Reshaping a nanobody against a Tropheryma whipplei peroxiredoxin

The target is a thioredoxin-dependent peroxiredoxin from Tropheryma whipplei, a member of an enzyme family that reduces peroxides. The site is made mostly of loops near the start of its chain, with parts of a helix and a strand alongside.

The target sequence: MGGIVSNQVLPKGSFAPDFELVDQNGATVVLSEVAAKKDVVLFFFPLAFSGICTDELIQVRDSLDSFKSFEVFALSVDSKFTLRAYSESQGFSFALLSDFWPHGGVAKQFGAFLEDVGVASRSTFIVGKDLKIKASFFSGIHEPRDFSEIRAALAS

The starting binder, a 117-residue nanobody: QVQLAESGGGLVQPGGSLRLSCSASGGLDDYYETGWYRQAPGKQRELVASILSKNRGRTNYADSVKGRFTISRDNVEKRVYLEMNNLKPEDTAVYYCNAVTYGGVYWGQGTQVTVSS

Predicted complex (target, then binder):
């Protein structure tokens, strides 16, 4: 008797898979290296320039006090060039990481990749200095994040 | 496609022991991480224990189970085990094994563990 296998975001307490991605400027970001210095917030999002993505990332940009103790990254399958244009158009102060190739590879390891549409979900991970997930939240492609629960987790 | 199946759950008295087993398709070294999680009624699924495929098989335990539970793997039998000792009523939950792979995170169907006097 075999079990049914399904994807879900990695829950609280899990090891966060390490990754090495480039940001919108081509700078290398290694999760384990950043986390060793400062707790990290990862905002996965579907695609640059879409309405919900932009509203949410503007909300992050405009709420700096909530994130002052954290290193913040947003991640999508866009190329670094698209992410650069996006960041410049909106004045984002946090790094945007390109999960372009292998396509969605990092999102897949976090359980944050939507196979049927080929983009990341609106999932959020708070990663501690020990590389353990302190909190994780899922939102689908059509559902905005619940920032109240995210802010509560940042304050704990 | 990864297929996982749990076994070994059951009813046990406080202070008792159980051994959970998870069968996994393919070689265990092909996974980044395998582990055990649990979910009690009305609660969120939480980590119990996990073990990396690489990095000398580093383990991770929830504070509530340290010293009582041990995770291990057997590449010959393609199984991941959870040895559960000194069981307490608060350990009552459905226990799920998982695998983190390049292609995603996969879960089994779960096995019930009930600790009751």
């Amino acid at each position: 008797m075999g079990g049914i296998v399904s994807n879900q975001v990695l829950p609280k307490g899990s090891f966060a898979p390490d990754f090495e991605l480039v940001d919108q400027n081509g700078a290398t970001v290694v999760l384990s290296e950043v986390a060793a210095k400062k707790d990290v917030v990862l905002f996965f999002f579907p695609l640059a320039f879409s309405g919900i993505c932009t509203d949410e990332l503007i909300q992050v940009r405009d709420s700096l006090d909530s994130f002052k103790s954290f290193e913040v990254f947003a991640l999508s399958v866009d190329s670094k060039f698209t992410l650069r244009a996006y960041s410049e158009s909106q004045g984002f102060s946090f790094a945007l990481l390109s999960d372009f190739w292998p396509h969605g590879g990092v999102a897949k390891q976090f359980g944050a990749f939507l196979e049927d549409v080929g983009v990341a979900s609106r999932s959020t991970f708070i990663v501690g200095k020990d590389l353990k997930i302190k909190a994780s939240f899922f939102s689908g492609i059509h559902e905005p994040r619940d920032f109240s629960e995210i802010r509560a987790a940042l304050a704990s | 496609q990864v297929q996982l199946a749990e076994s070994g759950g059951g009813l046990v008295q406080p202070g008792g022991s159980l051994r959970l087993s998870c069968s996994a398709s393919g070689g265990l070294d092909d996974y980044y991480e395998t582990g055990w999680y649990r979910q009690a009624p009305g609660k969120q699924r939480e980590l119990v224990a996990s073990i990396l495929s690489k990095n000398r098989g580093r383990t991770n335990y929830a504070d509530s189970v340290k010293g009582r539970f041990t995770i291990s793997r057997d590449n010959v039998e393609k199984r991941v085990y959870l040895e559960m000792n000194n069981l307490k009523p608060e350990d009552t939950a459905v226990y799920y094994c998982n695998a983190v792979t390049y292609g995603g995170v996969y879960w089994g169907q779960g096995t019930q563990v009930t600790v009751s006097s």

Residues are numbered sequentially along each chain, not by an antibody scheme. Nothing here is measured in a lab: all structures and outcomes are computed. Each variant builds on the running best and is compared with it. At first that is the starting design, which has no reliable position on the target.

What does Tyr32Trp do in the binder's CDR1? The tyrosine has no known partner yet. Computed binding goes down. With the larger ring the nanobody is still unplaced, so contacts cannot explain the loss.

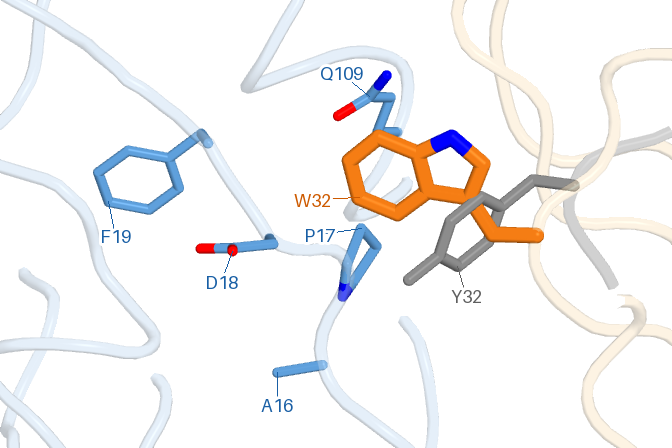
Tyr32Trp near target Pro17, Asp18 and Gln109, with the old side chain gray, the new one orange and the target's residues blue. Dashes in these pictures mark polar contacts in a single prediction; the text goes by what most predictions agree on, which may be fewer bonds.

How does Val105Tyr fare in CDR3? The valine's contacts are also unknown. This substitution lowers computed binding. Trading a small branched side chain for an aromatic one yields no settled interface.

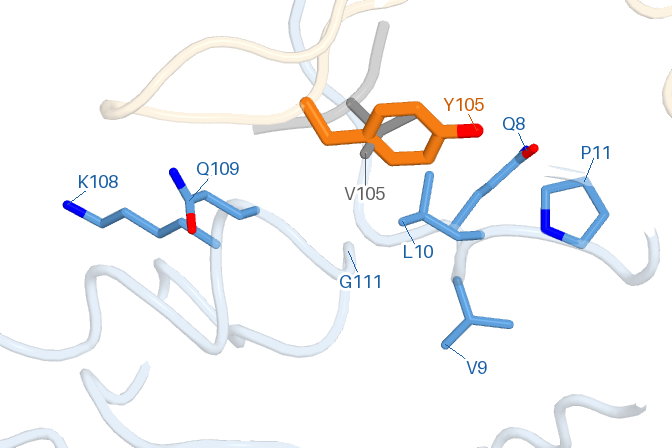
Val105Tyr with target Leu10, Lys108, Gln109 and Gly111.

What about Leu52Tyr in CDR2, where the leucine has no assignable contact? Computed binding falls. Tyrosine offers a ring and a hydroxyl, but the complex is too uncertain to show either meeting the target.

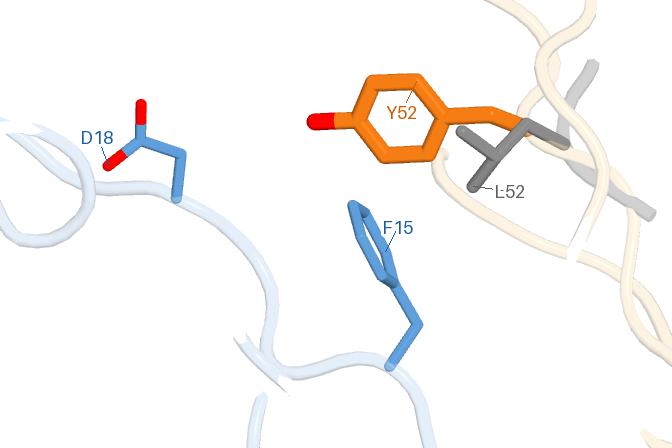
Leu52Tyr beside target Phe15 and Asp18.

Does one extra carbon matter, as in CDR3's Val100Ile? What the valine touches is still undefined. Computed binding goes down despite the conservative chemistry, and no dependable structure shows why.

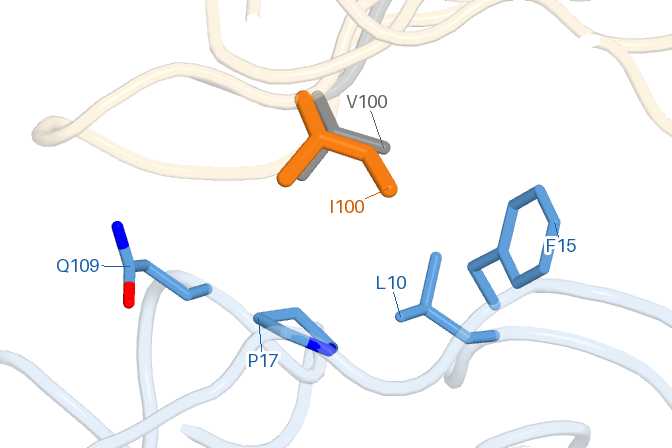
Val100Ile among target Leu10, Phe15, Pro17 and Gln109.

And Thr101Ile, next door? The threonine has no established partner. The variant comes out lower in computed binding. Its side chain keeps the branch and loses the hydroxyl, but the binder remains unplaced and the cause is open.

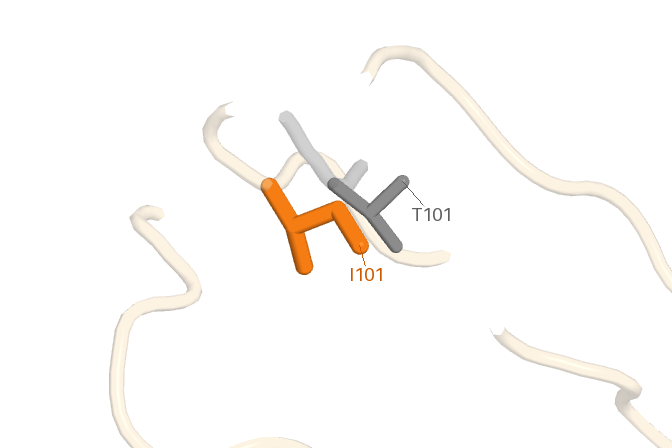
Thr101Ile, with no target residue near enough to draw.

What happens with Glu33Gln in CDR1? The glutamate, too, has no known contacts. Computed binding goes up, and this variant becomes the running best. The nanobody now has a defined position, with Gln33 lying against target Phe15 and hydrogen bonding to its backbone. Glutamine is about glutamate's size but is neutral and can donate a hydrogen bond, which probably suits a spot shared by an aromatic ring and exposed backbone.

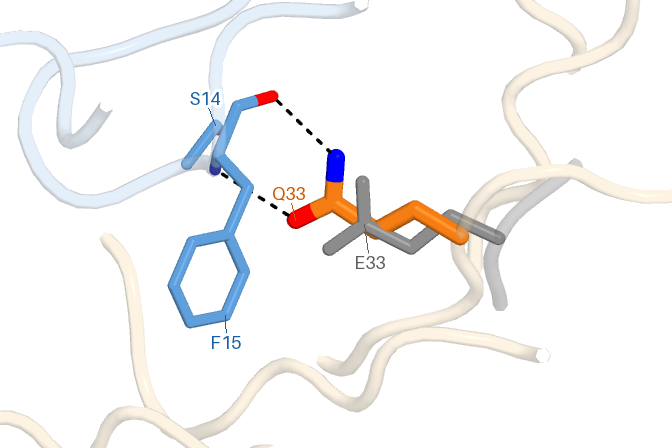
Glu33Gln next to target Ser14 and Phe15.

How do Gly103Tyr and Gly104Asp work together in CDR3? Both glycines graze target Lys108, and Gly104 also brushes target Gln109. Computed binding drops sharply. The binder loses its defined position. The loop may need glycine's flexibility or small size beside the target's helix, though neither substitution can be blamed individually.

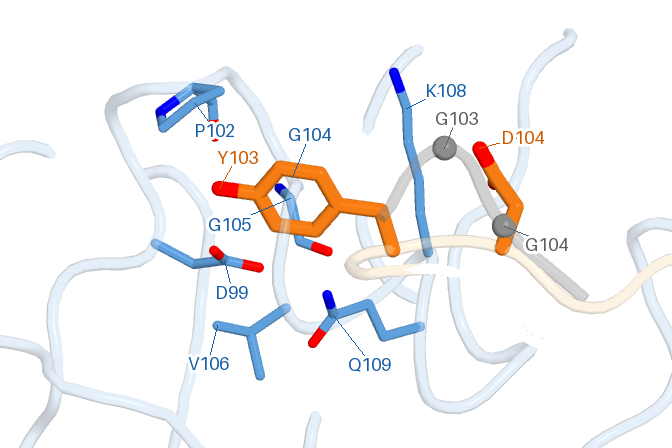
Gly103Tyr and Gly104Asp laid onto the earlier design's pose, near target Lys108 and Gln109.

What comes of pairing Leu52Val with Thr101Ser? Leu52 rests against target Phe15, while Thr101 just reaches target Gln109. Computed binding goes down. With both side chains trimmed, the placement becomes uncertain. Valine may be too short to cover the ring, but the serine could also be responsible.

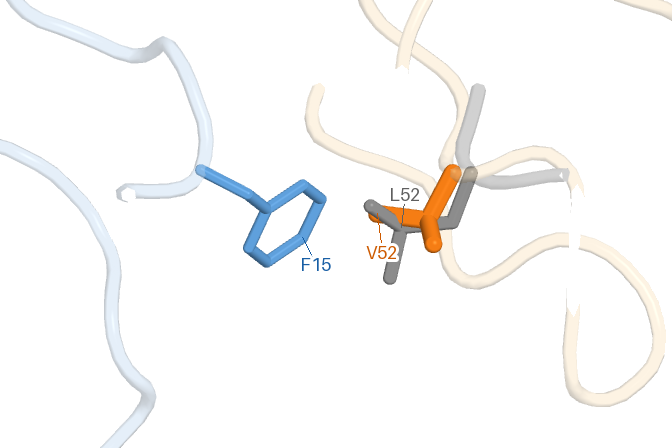
Leu52Val beside target Phe15.

What does Leu52Arg do by itself? It replaces that same leucine on target Phe15 with a long, positive side chain. The result is lower computed binding, and no reliable interface remains. One possibility is that a positive charge is unwelcome with binder Arg58 and target Lys132 in the neighborhood.

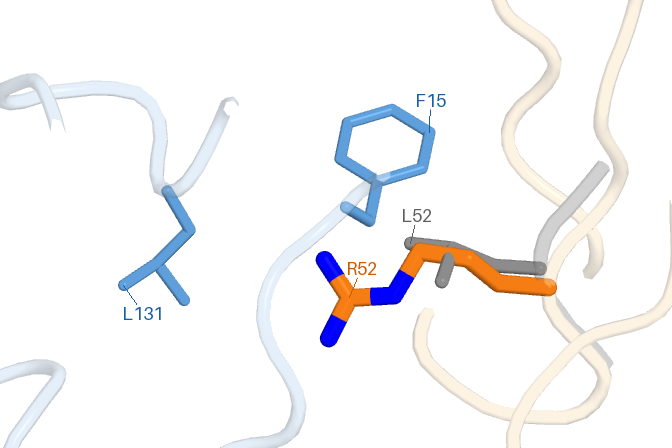
Leu52Arg with target Phe15 and Leu131.

How about Thr59Tyr in CDR2 together with Tyr106Ser in CDR3? Thr59 skims target Phe15, and Tyr106 leans on target Ile4. Computed binding falls a long way. The docking is no longer dependable, perhaps because of crowding near Phe15, the loss of a hydrophobic contact with Ile4, or both.

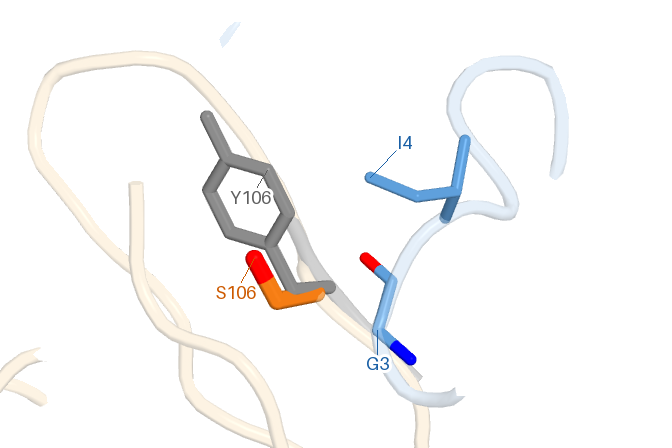
Tyr106Ser laid onto the earlier design's pose, with target Gly3 and Ile4.

What is the effect of Thr101Pro? The threonine makes only glancing contact with target Gln109. Computed binding goes down steeply, and the binder is again unplaced. So light a contact hardly explains this. More likely, proline's rigid ring and missing backbone NH disturb the shape of CDR3.

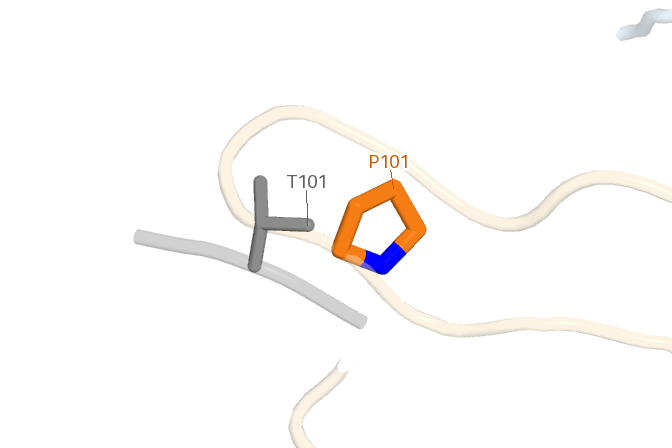
Thr101Pro, with no target residue within drawing range.

What follows from reversing a CDR2 charge with Arg58Glu? The arginine lies on target Phe15 and hydrogen bonds to the backbone of target Asp130, but also sits near the positive target Lys132. Computed binding rises, making this the running best. Glu58 keeps the Phe15 contact and gives up the hydrogen bond, while binder Ser50 now meets Phe15 too. No salt bridge appears, so relief of the repulsion with Lys132 is the likelier reason.

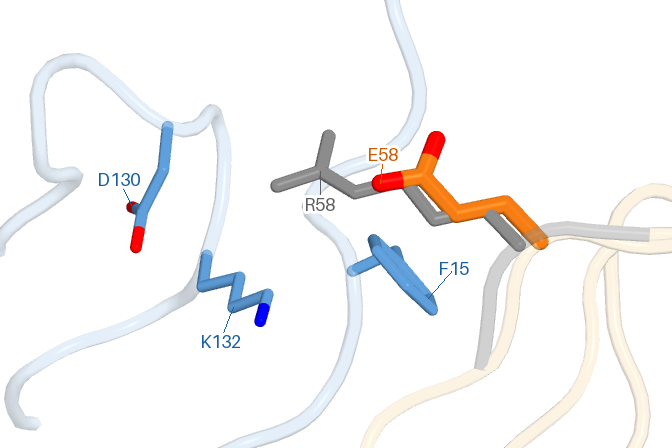
Arg58Glu with target Phe15, Asp130 and Lys132.

What if Leu52Arg is now combined with Tyr102Asp in CDR3? Leu52 still sits against target Phe15, and Tyr102 against target Gln109. Computed binding goes up, and both substitutions join the running best. Arg52 keeps the contact with Phe15, while Asp102 lightly touches target Gly105, Lys108 and Gln109. Arginine lowered computed binding earlier, but it may be easier to accommodate now that position 58 is negative. Aspartate may also suit the nearby lysine. Since they arrive together, neither can take the credit.

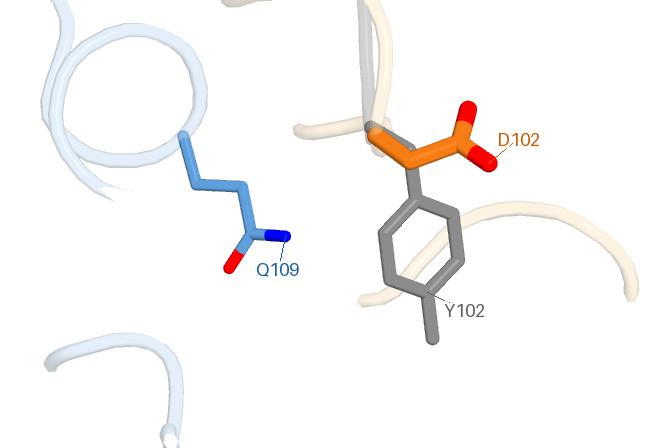
Tyr102Asp beside target Gln109.

How does Val105Leu play out in CDR3? The valine now nestles against target Leu10 and Gly111. Computed binding climbs markedly, and the variant takes over as the running best. Leu105 keeps both contacts, reaches target Gln109 and forms a backbone-to-backbone hydrogen bond with target Lys108.

The surroundings shift as well. Binder Val100 moves from target Leu10 to Pro17, and the backbone of binder Thr101 hydrogen bonds to target Gln109. Binder Tyr32 loses its contact with that glutamine, and binder Arg45 its hydrogen bond to target Gln8. Leucine's extra reach seems to seat CDR3 better against the helix. Size alone may not be enough, since tyrosine here lowered computed binding, although that was in the unplaced starting design.

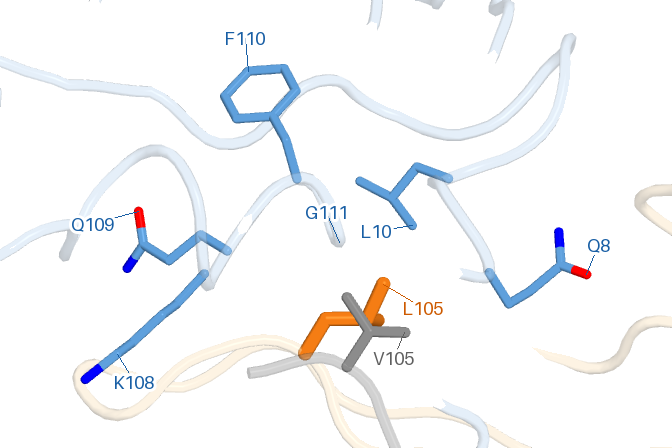
Val105Leu among target Leu10, Lys108, Gln109 and Gly111.

What does Gly57Asp do in CDR2? The glycine has no lasting contact with the target. Computed binding stays about level, and the running best is unchanged. Aspartate finds no steady partner either, which suggests this position lies outside the interface.

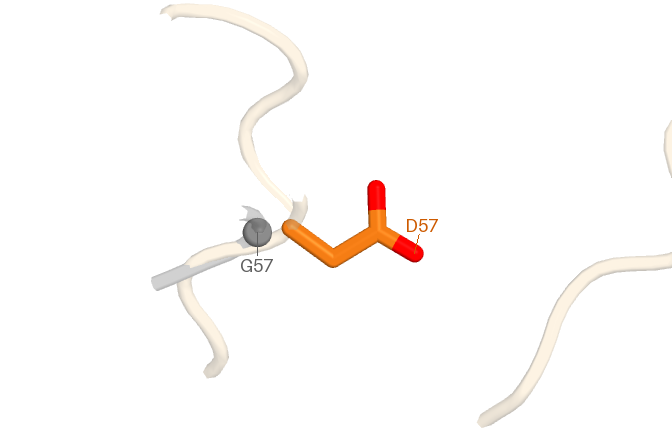
Gly57Asp, with no target residue close enough to show.

The best design overall carries Glu33Gln, Leu52Arg, Arg58Glu, Tyr102Asp and Val105Leu. Its computed binding is far above the start's, and its interface is predicted with confidence.

Its sequence: QVQLAESGGGLVQPGGSLRLSCSASGGLDDYYQTGWYRQAPGKQRELVASIRSKNRGETNYADSVKGRFTISRDNVEKRVYLEMNNLKPEDTAVYYCNAVTDGGLYWGQGTQVTVSS

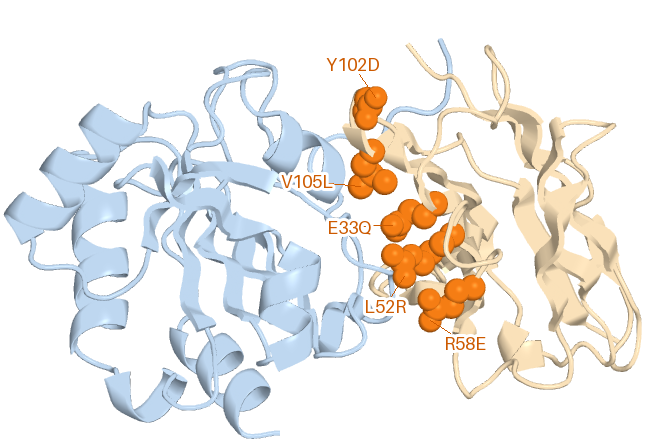
The final complex, with the target pale blue, the binder pale orange and side chains that differ from the start as orange spheres.

So what does this target want? The predictions favor a binder that covers two patches. The first is target Phe15, surrounded by binder Gln33, Ser50, Arg52, Glu58 and Asn60. Position 33 favors a neutral amide that can bond to the target's backbone. Position 58 favors glutamate over a positive charge near target Lys132. Arginine at 52 is supported only in the company of Glu58 and Asp102.

The second patch spans target Leu10, Pro17 and Lys108 to Gly111. Here the predictions favor a medium-sized aliphatic leucine at binder position 105, valine at 100 and threonine at 101, with backbone hydrogen bonds securing the loop.

The binder's framework contributes too, though no variant tests it. Tyr37 and Trp107 lie against target Pro11, Arg45 and Trp107 meet target Gln8, and Tyr37 hydrogen bonds to target Ser14. Asn60 hydrogen bonds to target Lys132 and the backbone of target Gly13, and the binder's own Gln3 and Gln109 reach the target's N-terminus.

The predictions argue most strongly against proline at binder position 101, replacing both glycines at 103 and 104 with tyrosine and aspartate, and combining Thr59Tyr with Tyr106Ser. Larger aromatics at 32, 52 and 105 also lower computed binding, but that evidence is weaker, coming from designs with no settled place on the target.